Designing an antibody Fv against a polyketide synthase dehydratase domain

The starting design is an antibody Fv that lays its long heavy-chain CDR3 between a helix and a strand of the target, a polyketide synthase dehydratase domain-containing protein from Gammaproteobacteria. All structures and outcomes here are computed, and none is measured.

Target sequence: MRFSIPPDHPSLPGHFPGRPVVPGVVVLEHVVAAIEALHGALPPLRLPQVKFVQPLLPGQEAEIVLDAQPAARRWRFRVLRGDVLVANGEVVAREVAA

Starting design: VH: QVQLQESGPGLVKPSETLSLTCTVSGGSVSSSTSYWGWIRQPPGKGLEWIGSIYSSGRTNYNPSLKSRVTISVDTSKNQFSLKMNSMTAADTAVYYCARIELQLVNEGEYYIIPVLYYWGQGTLVTVSS VL: QSALTQPPSVSGAPGQRVAISCTGSSANTGGGNFIHWYQQLPRTAPKLLIYGNSSRPSGVPDRFSGSQSGTSASLVITGLQPEDEADYFCQSREYSTGNDVFGTGTKVTVL

In silico complex, binder last:
Amino acid sequence: MRFSIPPDHPSLPGHFPGRPVVPGVVVLEHVVAAIEALHGALPPLRLPQVKFVQPLLPGQEAEIVLDAQPAARRWRFRVLRGDVLVANGEVVAREVAA
Amino acid sequence: QVQLQESGPGLVKPSETLSLTCTVSGGSVSSSTSYWGWIRQPPGKGLEWIGSIYSSGRTNYNPSLKSRVTISVDTSKNQFSLKMNSMTAADTAVYYCARIELQLVNEGEYYIIPVLYYWGQGTLVTVSS
Amino acid sequence: QSALTQPPSVSGAPGQRVAISCTGSSANTGGGNFIHWYQQLPRTAPKLLIYGNSSRPSGVPDRFSGSQSGTSASLVITGLQPEDEADYFCQSREYSTGNDVFGTGTKVTVL
Repeated sequence: MRFSIPPDHPSLPGHFPGRPVVPGVVVLEHVVAAIEALHGALPPLRLPQVKFVQPLLPGQEAEIVLDAQPAARRWRFRVLRGDVLVANGEVVAREVAA
Repeated sequence: QVQLQESGPGLVKPSETLSLTCTVSGGSVSSSTSYWGWIRQPPGKGLEWIGSIYSSGRTNYNPSLKSRVTISVDTSKNQFSLKMNSMTAADTAVYYCARIELQLVNEGEYYIIPVLYYWGQGTLVTVSS
Repeated sequence: QSALTQPPSVSGAPGQRVAISCTGSSANTGGGNFIHWYQQLPRTAPKLLIYGNSSRPSGVPDRFSGSQSGTSASLVITGLQPEDEADYFCQSREYSTGNDVFGTGTKVTVL
């Protein structure tokens, strides 16, 4: 799944006047949206591990690569800009307390 | 700043179909990380979720209304819509559109969760002969 | 579909503390499901007040706070003001269906 953030995106004001950078939380929202697009309604998605390696600038296309373990309700993700790793980590569906 | 505006008829006859539209400004209806919802409130009563639609076109409807409800998106007009068939007096309510946003929260661990963040002003729909 | 149960009304004098409970099953109020709160002033649309149990959107005063424990969530208003007189609704999402569920609503009266 691919995405890009337009230069006029509402998240960009205050994320560095004159040098806009896509906020890390926006990247993670796209990761979560990609998981929900594949699996539908899920328990709240917990992010136990996230690493931001390189910035993503507005207009740059990024690709989300998921390694799904649906039985464990777990997804490893990488966010790539071409061959460059932007972010990686893990998403786990929360077990709902009984 | 995201703004939502409901539009449609204020009066619908029994057994007819309600058609409402929500116009989105300050954001795109085709955003892959936002969802679009409809909620209603009968006069003097509580809130009832009608349904939601994702940018993918996937829908989720209140089971008690599902047989009569269709939610759709028109990206060319930056709008999403509610169609509800077979209206009765019990369907008289204020109808709200809403934008669902993913939000980061920390409750001992980090989560990203959907929240009914932005609401329209609401439009009263009366079902009467 | 499970409802989230709230008291029909609570009241307090200006400056006092009031608390509103929101009670349901573990499927819609447990530690894995988050509770959101909305304020509805008379004849207006609901406004997001608290999300994710305890988070405040920008512009919401810190005298509003939320918490969750077990199958119950709570909205607390400290330093009660006349403008806090409104209806308050909790809401969660059932994880198995993705259905949004609202609480029964609580009218706060400022004496």

Residues are numbered sequentially along each chain. Heavy-chain Thr33, Tyr35, Arg58, Leu102 and Leu104 face the target helix, while heavy-chain Tyr110 and Ile112 form backbone hydrogen bonds to the strand. Light-chain Phe34 and Tyr95 cover the connecting target loop at Pro44 and Pro43. Each design is compared with the parent sequence, meaning the best one so far.

What do heavy-chain I112F and light-chain G31V do?

Result: The design scores about level with the parent sequence, which stays. Phe112 keeps the isoleucine's contacts with target Leu28, Glu29, Val32 and Leu47 and adds Val25, while Val31 grazes the target's C-terminal tail. Lost hydrogen bonds to target Glu36 and Leu47 may offset the gains.

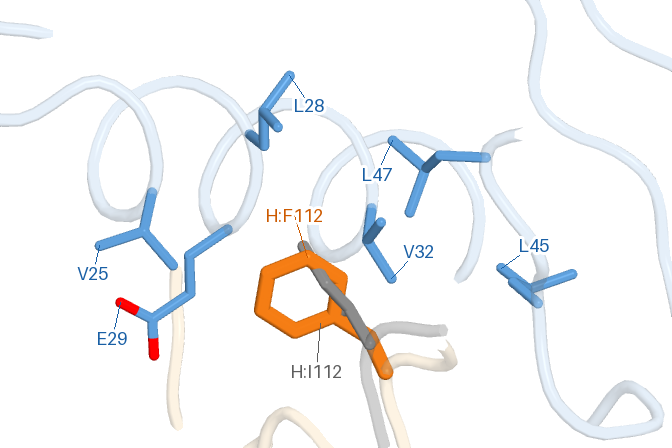
Heavy-chain I112F near target Val25, Val32 and Leu47, with the old side chain gray, the new one orange and target residues blue. Dashes in these pictures mark polar contacts in a single prediction; the text follows the consensus of the predictions, so the two can differ.

How do heavy-chain Y35A and Y111R fare?

Result: They score far below the parent sequence. Tyr35 normally hydrogen-bonds to target Glu36, and Tyr111 lies against target Pro44, Arg46 and Arg94, hydrogen-bonding to the last. The mutant cannot be placed reliably, but an arginine beside two target arginines would plausibly be repelled.

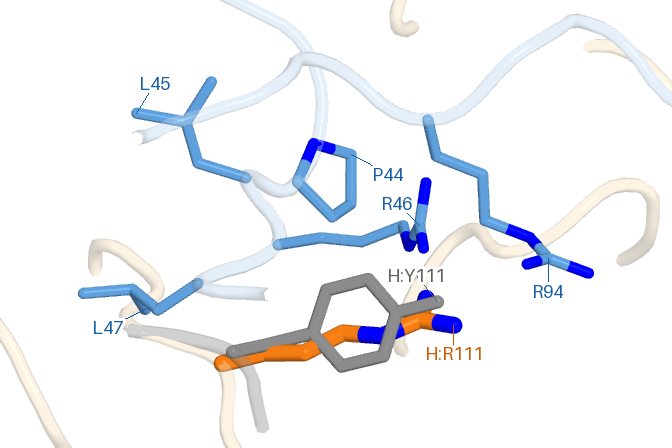
Heavy-chain Y111R beside target Pro44, Arg46 and Arg94.

What about heavy-chain L116F with light-chain G30D and N33D?

Result: This design scores below the parent sequence. Position 116 makes no lasting contact either way, and the aspartates only brush target Ala97 and Arg94, forming no salt bridge. Heavy-chain Tyr111 loses its hydrogen bond to target Arg94, which may contribute.

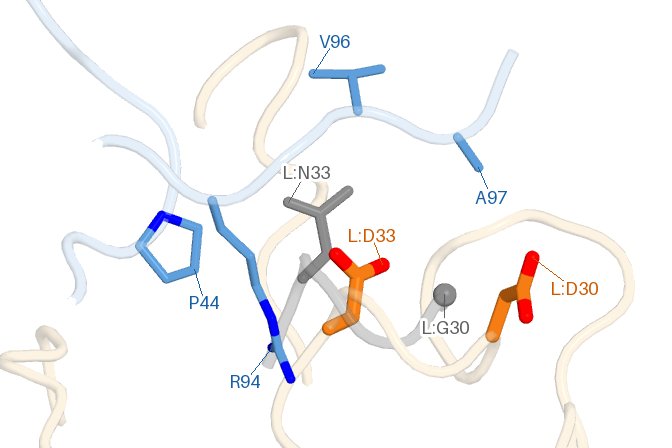
Light-chain G30D and N33D near target Arg94 and Ala97.

What follows from heavy-chain Y35F with light-chain G32A and Y95A?

Result: Together they score below the parent sequence. Phe35 lacks the hydroxyl that bonds to target Glu36, and Ala95 gives up most of the ring's contact with target Pro43 and Val96. New contact between Ala32 and target Val96 apparently cannot compensate.

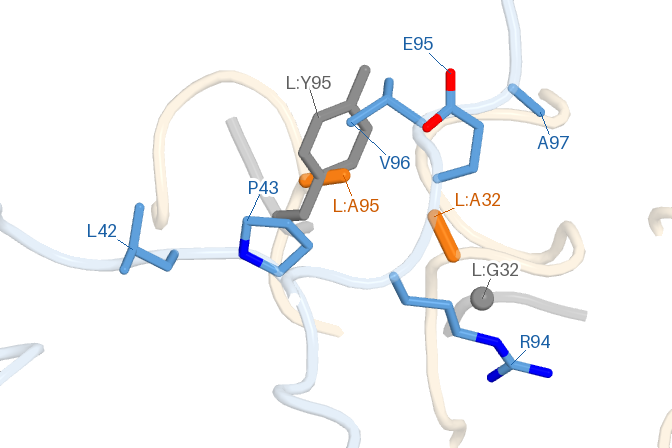
Light-chain Y95A and G32A near target Pro43 and Val96.

How do light-chain G31V and G32L compare?

Result: The pair scores below the parent sequence. Both glycines skim the target's tail, yet the larger side chains gain little: Val31 just reaches target Val96, and Leu32 has no stable partner. The bond from heavy-chain Tyr111 to target Arg94 also disappears.

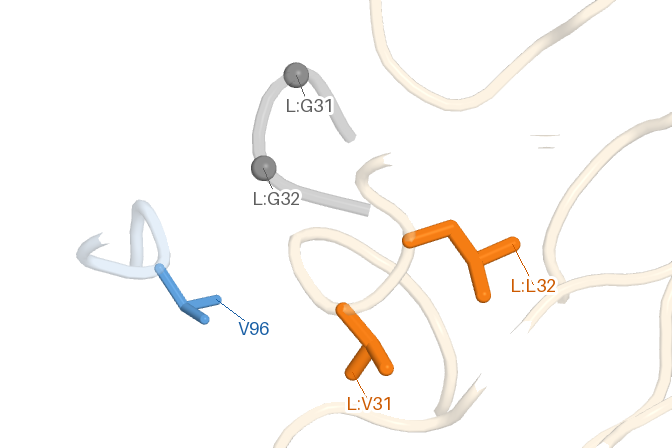
Light-chain G31V and G32L near target Val96, with the old binder laid onto the new pose.

What happens with heavy-chain T33S and Y111K?

Result: The design scores far below the parent sequence. It has no dependable pose, so any explanation is inference. Serine trims a residue that rests on target Glu29 and His30, and lysine replaces an aromatic ring with positive charge beside target Arg46 and Arg94.

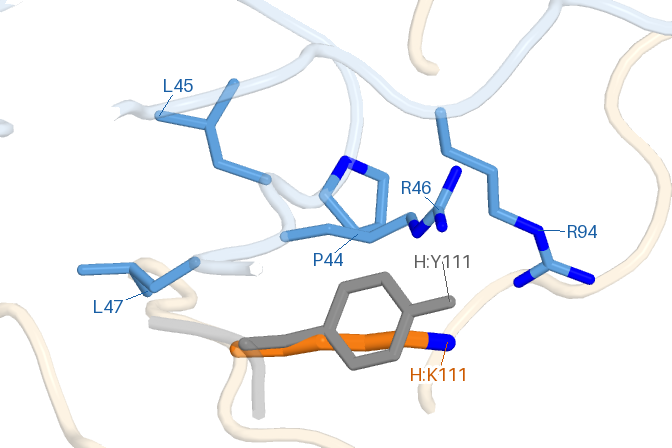
Heavy-chain Y111K beside target Pro44, Arg46 and Arg94.

What do heavy-chain Y110L and light-chain G32L bring?

Result: They score below the parent sequence. Leu110 keeps the backbone bond to target Leu47 and adds packing there, while Leu32 turns a glancing contact into a close fit along target Arg94 to Val96. These contacts do not explain the drop.

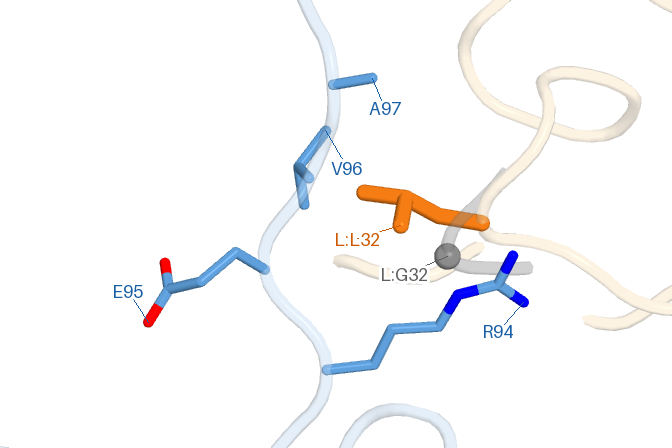
Light-chain G32L beside target Arg94, Glu95 and Val96.

How do heavy-chain L102G and Y110I fare?

Result: This design scores above the parent sequence and replaces it. Gly102 gives up leucine's packing against target Glu29, Val32 and Ala33, and Ile110 preserves the backbone bond to target Leu47. Heavy-chain Thr33 now meets target Ala33, and heavy-chain Tyr54 meets target Glu36 and Gly40. Removing bulk may let neighboring loops settle against the helix, though neither mutation is tested alone.

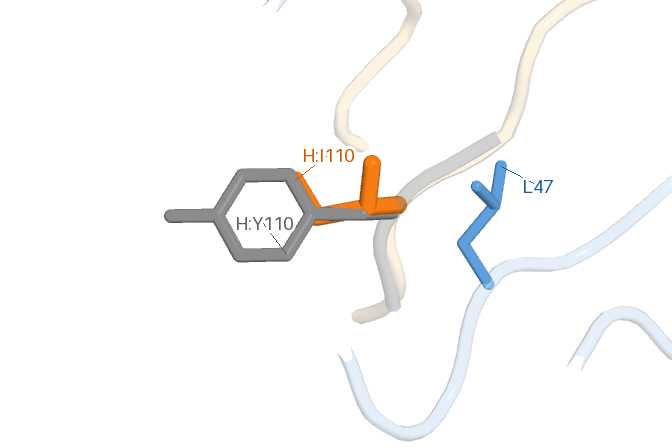
Heavy-chain Y110I beside target Leu47.

What follows from heavy-chain G102L and I112F?

Result: The combination scores below the new parent sequence. Leu102 regains its helix contacts and Phe112 reaches target Val25, but heavy-chain Glu101 now sits near target Glu29. Repulsion is a possible cost, although the same approach occurs in the first design without a net loss.

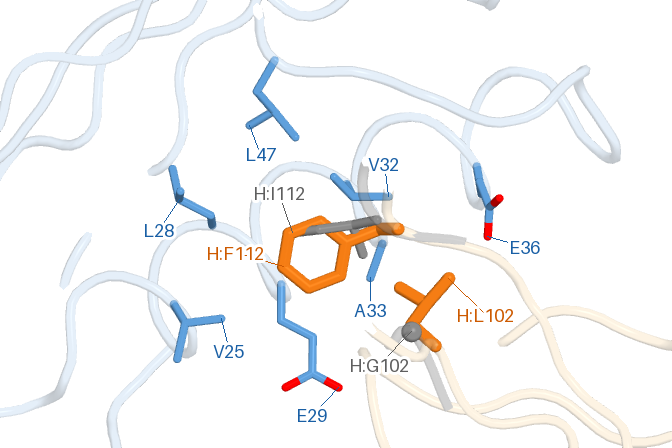
Heavy-chain I112F and G102L near target Val25, Glu29, Val32 and Ala33.

What about light-chain F34W and Y95E?

Result: These score far below the parent sequence, and their placement is uncertain. The original rings cover target Pro43 and Pro44, a natural pairing of aromatic faces with prolines. Glutamate offers no such face, and tryptophan may be too large.

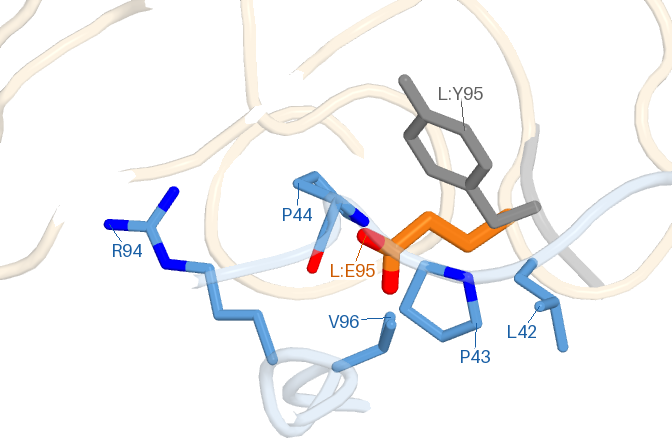
Light-chain Y95E near target Pro43 and Pro44, with the variant laid onto the earlier design's pose.

How do heavy-chain S32I and G102N with light-chain G31V compare?

Result: The design scores far below the parent sequence. All three sites gain on their previously faint contacts: Ile32 meets target Met1 and His30, Asn102 bonds to target Glu36, and the Val31 backbone bonds to target Arg94. However, heavy-chain Thr33 leaves target Ala33 and heavy-chain Ser56 loses its bond to target Ala37, suggesting poorer seating on the helix.

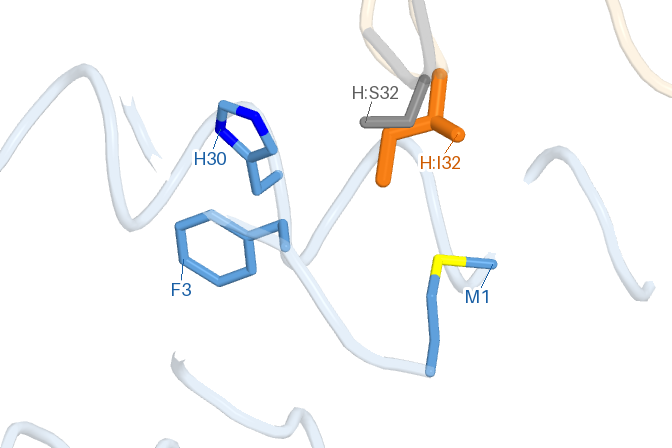
Heavy-chain S32I near target Met1, Phe3 and His30.

What do heavy-chain Y54L and light-chain G32R do?

Result: They score far below the parent sequence. Leu54 loses the ring's hold on target Glu36 and Gly40. Arg32 gains contacts with target Glu95 and Val96 but brings positive charge near target Arg94. Either change could be costly.

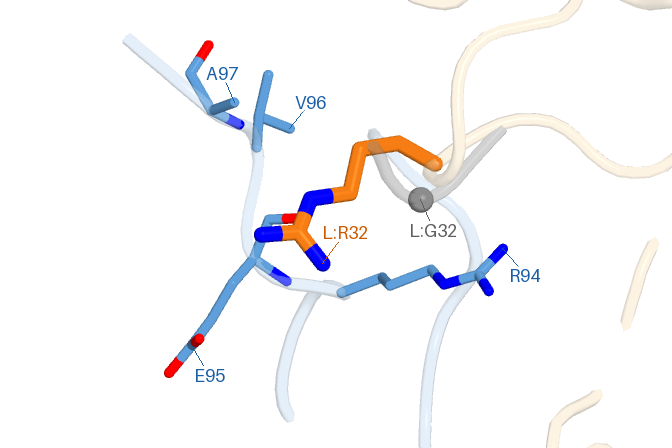
Light-chain G32R beside target Arg94, Glu95 and Val96.

What happens with heavy-chain S56G and I110G?

Result: The pair scores far below the parent sequence. Gly56 loses serine's packing and hydrogen bond at target Ala37. Gly110 still bonds to the target Leu47 backbone, but its flexibility may make that strand pairing less favorable.

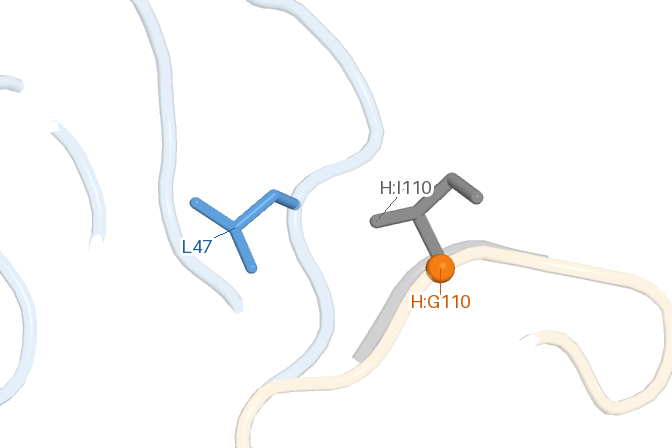
Heavy-chain I110G beside target Leu47.

What about heavy-chain E109G and I110L with light-chain G98L?

Result: This design scores above the parent sequence, and all three mutations carry forward. Leu98 covers target Ala41, Leu42 and Pro43, where glycine hardly reaches Ala41, and light-chain Arg93 gains a bond to the target Leu42 backbone. Leu110 keeps the strand pairing, while Gly109 gives up a salt bridge to target Arg46. The added nonpolar contact may outweigh that loss, but the contributions are not separated.

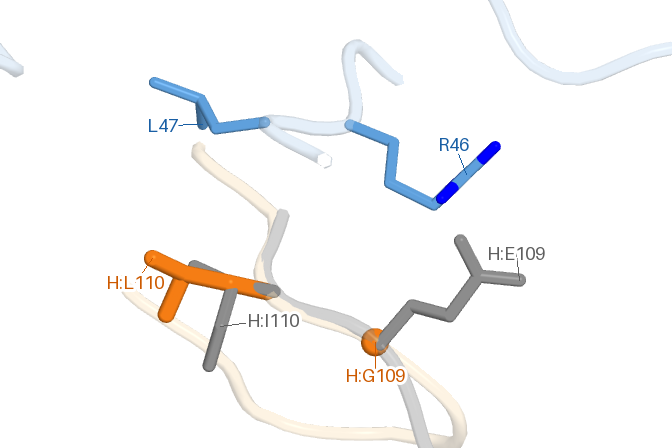
Heavy-chain I110L and E109G beside target Arg46 and Leu47.

How do heavy-chain R58I and I112F fare?

Result: They score below the updated parent sequence. Ile58 still touches target His39 but loses arginine's contact with Gly40 and its hydrogen bond to the Leu38 backbone. Phe112 gains target Val25 at the expense of Leu47. The helix end probably favors a hydrogen-bond donor, which isoleucine's side chain lacks.

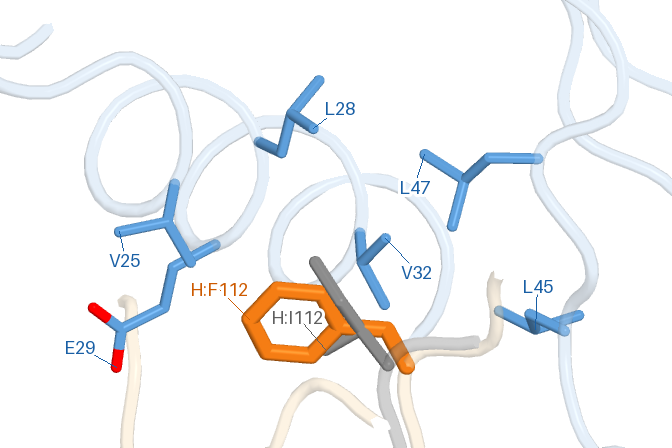
Heavy-chain I112F near target Val25, Val32 and Leu47.

What follows from heavy-chain S56N and G102N with light-chain N33D?

Result: The three together score far below the parent sequence. Asn56 loses serine's bond to target Ala37, while Asn102 and Asp33 make only glancing contacts. Heavy-chain Thr33 and Tyr54 lose contact with target Ala33 and with Ala37 and Gly40 respectively, so the larger residues may unseat the helix.

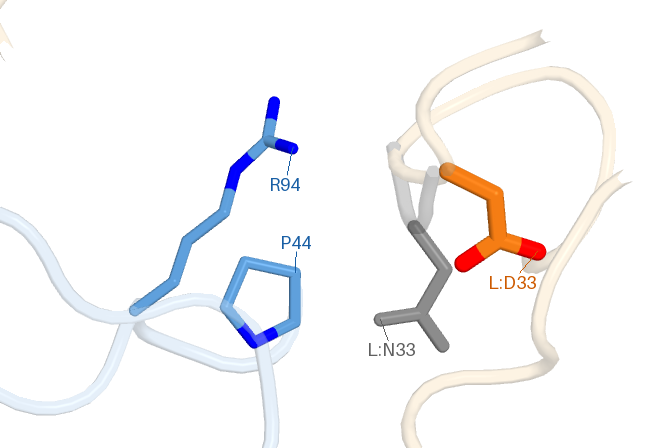
Light-chain N33D near target Pro44 and Arg94.

What do heavy-chain G109E and I112F with light-chain S96I bring?

Result: This design scores far below the parent sequence. Glu109 restores the salt bridge to target Arg46, but Phe112 loses target Leu28 and Leu47, and position 96 stays out of contact. Heavy-chain Tyr54 also slips off target Glu36 and Ala37. The lost packing seems to outweigh the charge pair.

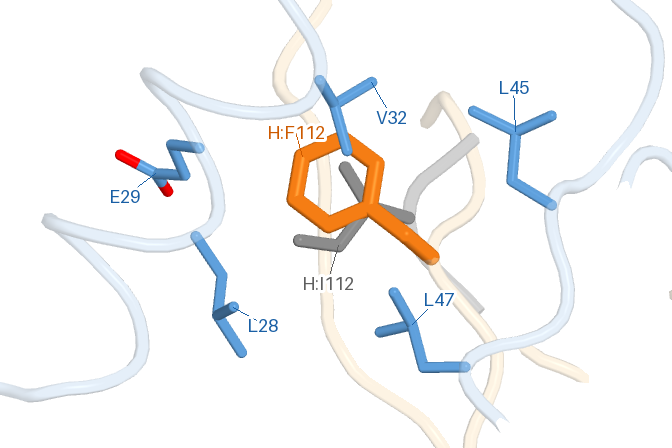
Heavy-chain I112F near target Leu28, Glu29, Val32 and Leu47.

The best design overall carries heavy-chain L102G, E109G and Y110L with light-chain G98L. It scores far above the starting design, and its interface is predicted with confidence.

Final design: VH: QVQLQESGPGLVKPSETLSLTCTVSGGSVSSSTSYWGWIRQPPGKGLEWIGSIYSSGRTNYNPSLKSRVTISVDTSKNQFSLKMNSMTAADTAVYYCARIEGQLVNEGGLYIIPVLYYWGQGTLVTVSS VL: QSALTQPPSVSGAPGQRVAISCTGSSANTGGGNFIHWYQQLPRTAPKLLIYGNSSRPSGVPDRFSGSQSGTSASLVITGLQPEDEADYFCQSREYSTLNDVFGTGTKVTVL

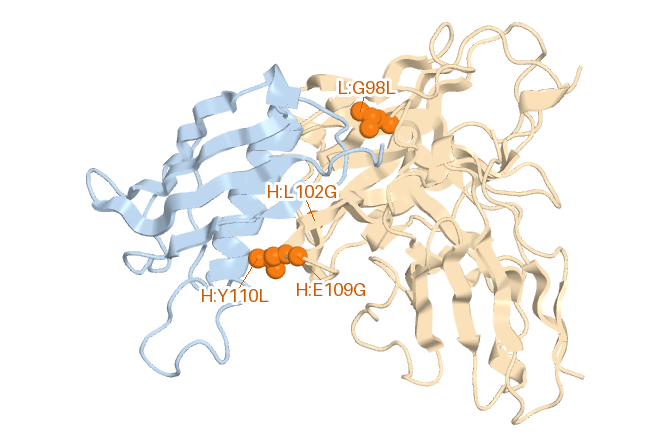
The final complex, with the target pale blue, the binder pale orange and side chains that differ from the start as orange spheres.

The predictions favor a binder that pairs with the target strand at Leu45 and Leu47 through the backbones of heavy-chain positions 112 and 110. Leucine or isoleucine suits position 110, and isoleucine at 112 spans helix and strand more consistently than phenylalanine. Heavy-chain Tyr111 supplies an uncharged ring beside target Arg46 and Arg94.

Along the target helix, the favored designs have glycine at heavy-chain 102, with heavy-chain Tyr54, Ser56 and Arg58 hydrogen-bonding to the backbone around the helix end. Over the target loop from Ala41 to Pro44, they place aromatic and nonpolar side chains: light-chain Phe34, Tyr95 and Leu98.

Because the mutations come in groups, the cautions are tentative. The predictions disfavor added positive charge near target Arg94, loss of the interface's aromatic rings, asparagine at heavy-chain 102 and replacement of light-chain Gly32. A salt bridge to target Arg46 appears dispensable, and extra contacts alone do not ensure stronger predicted binding.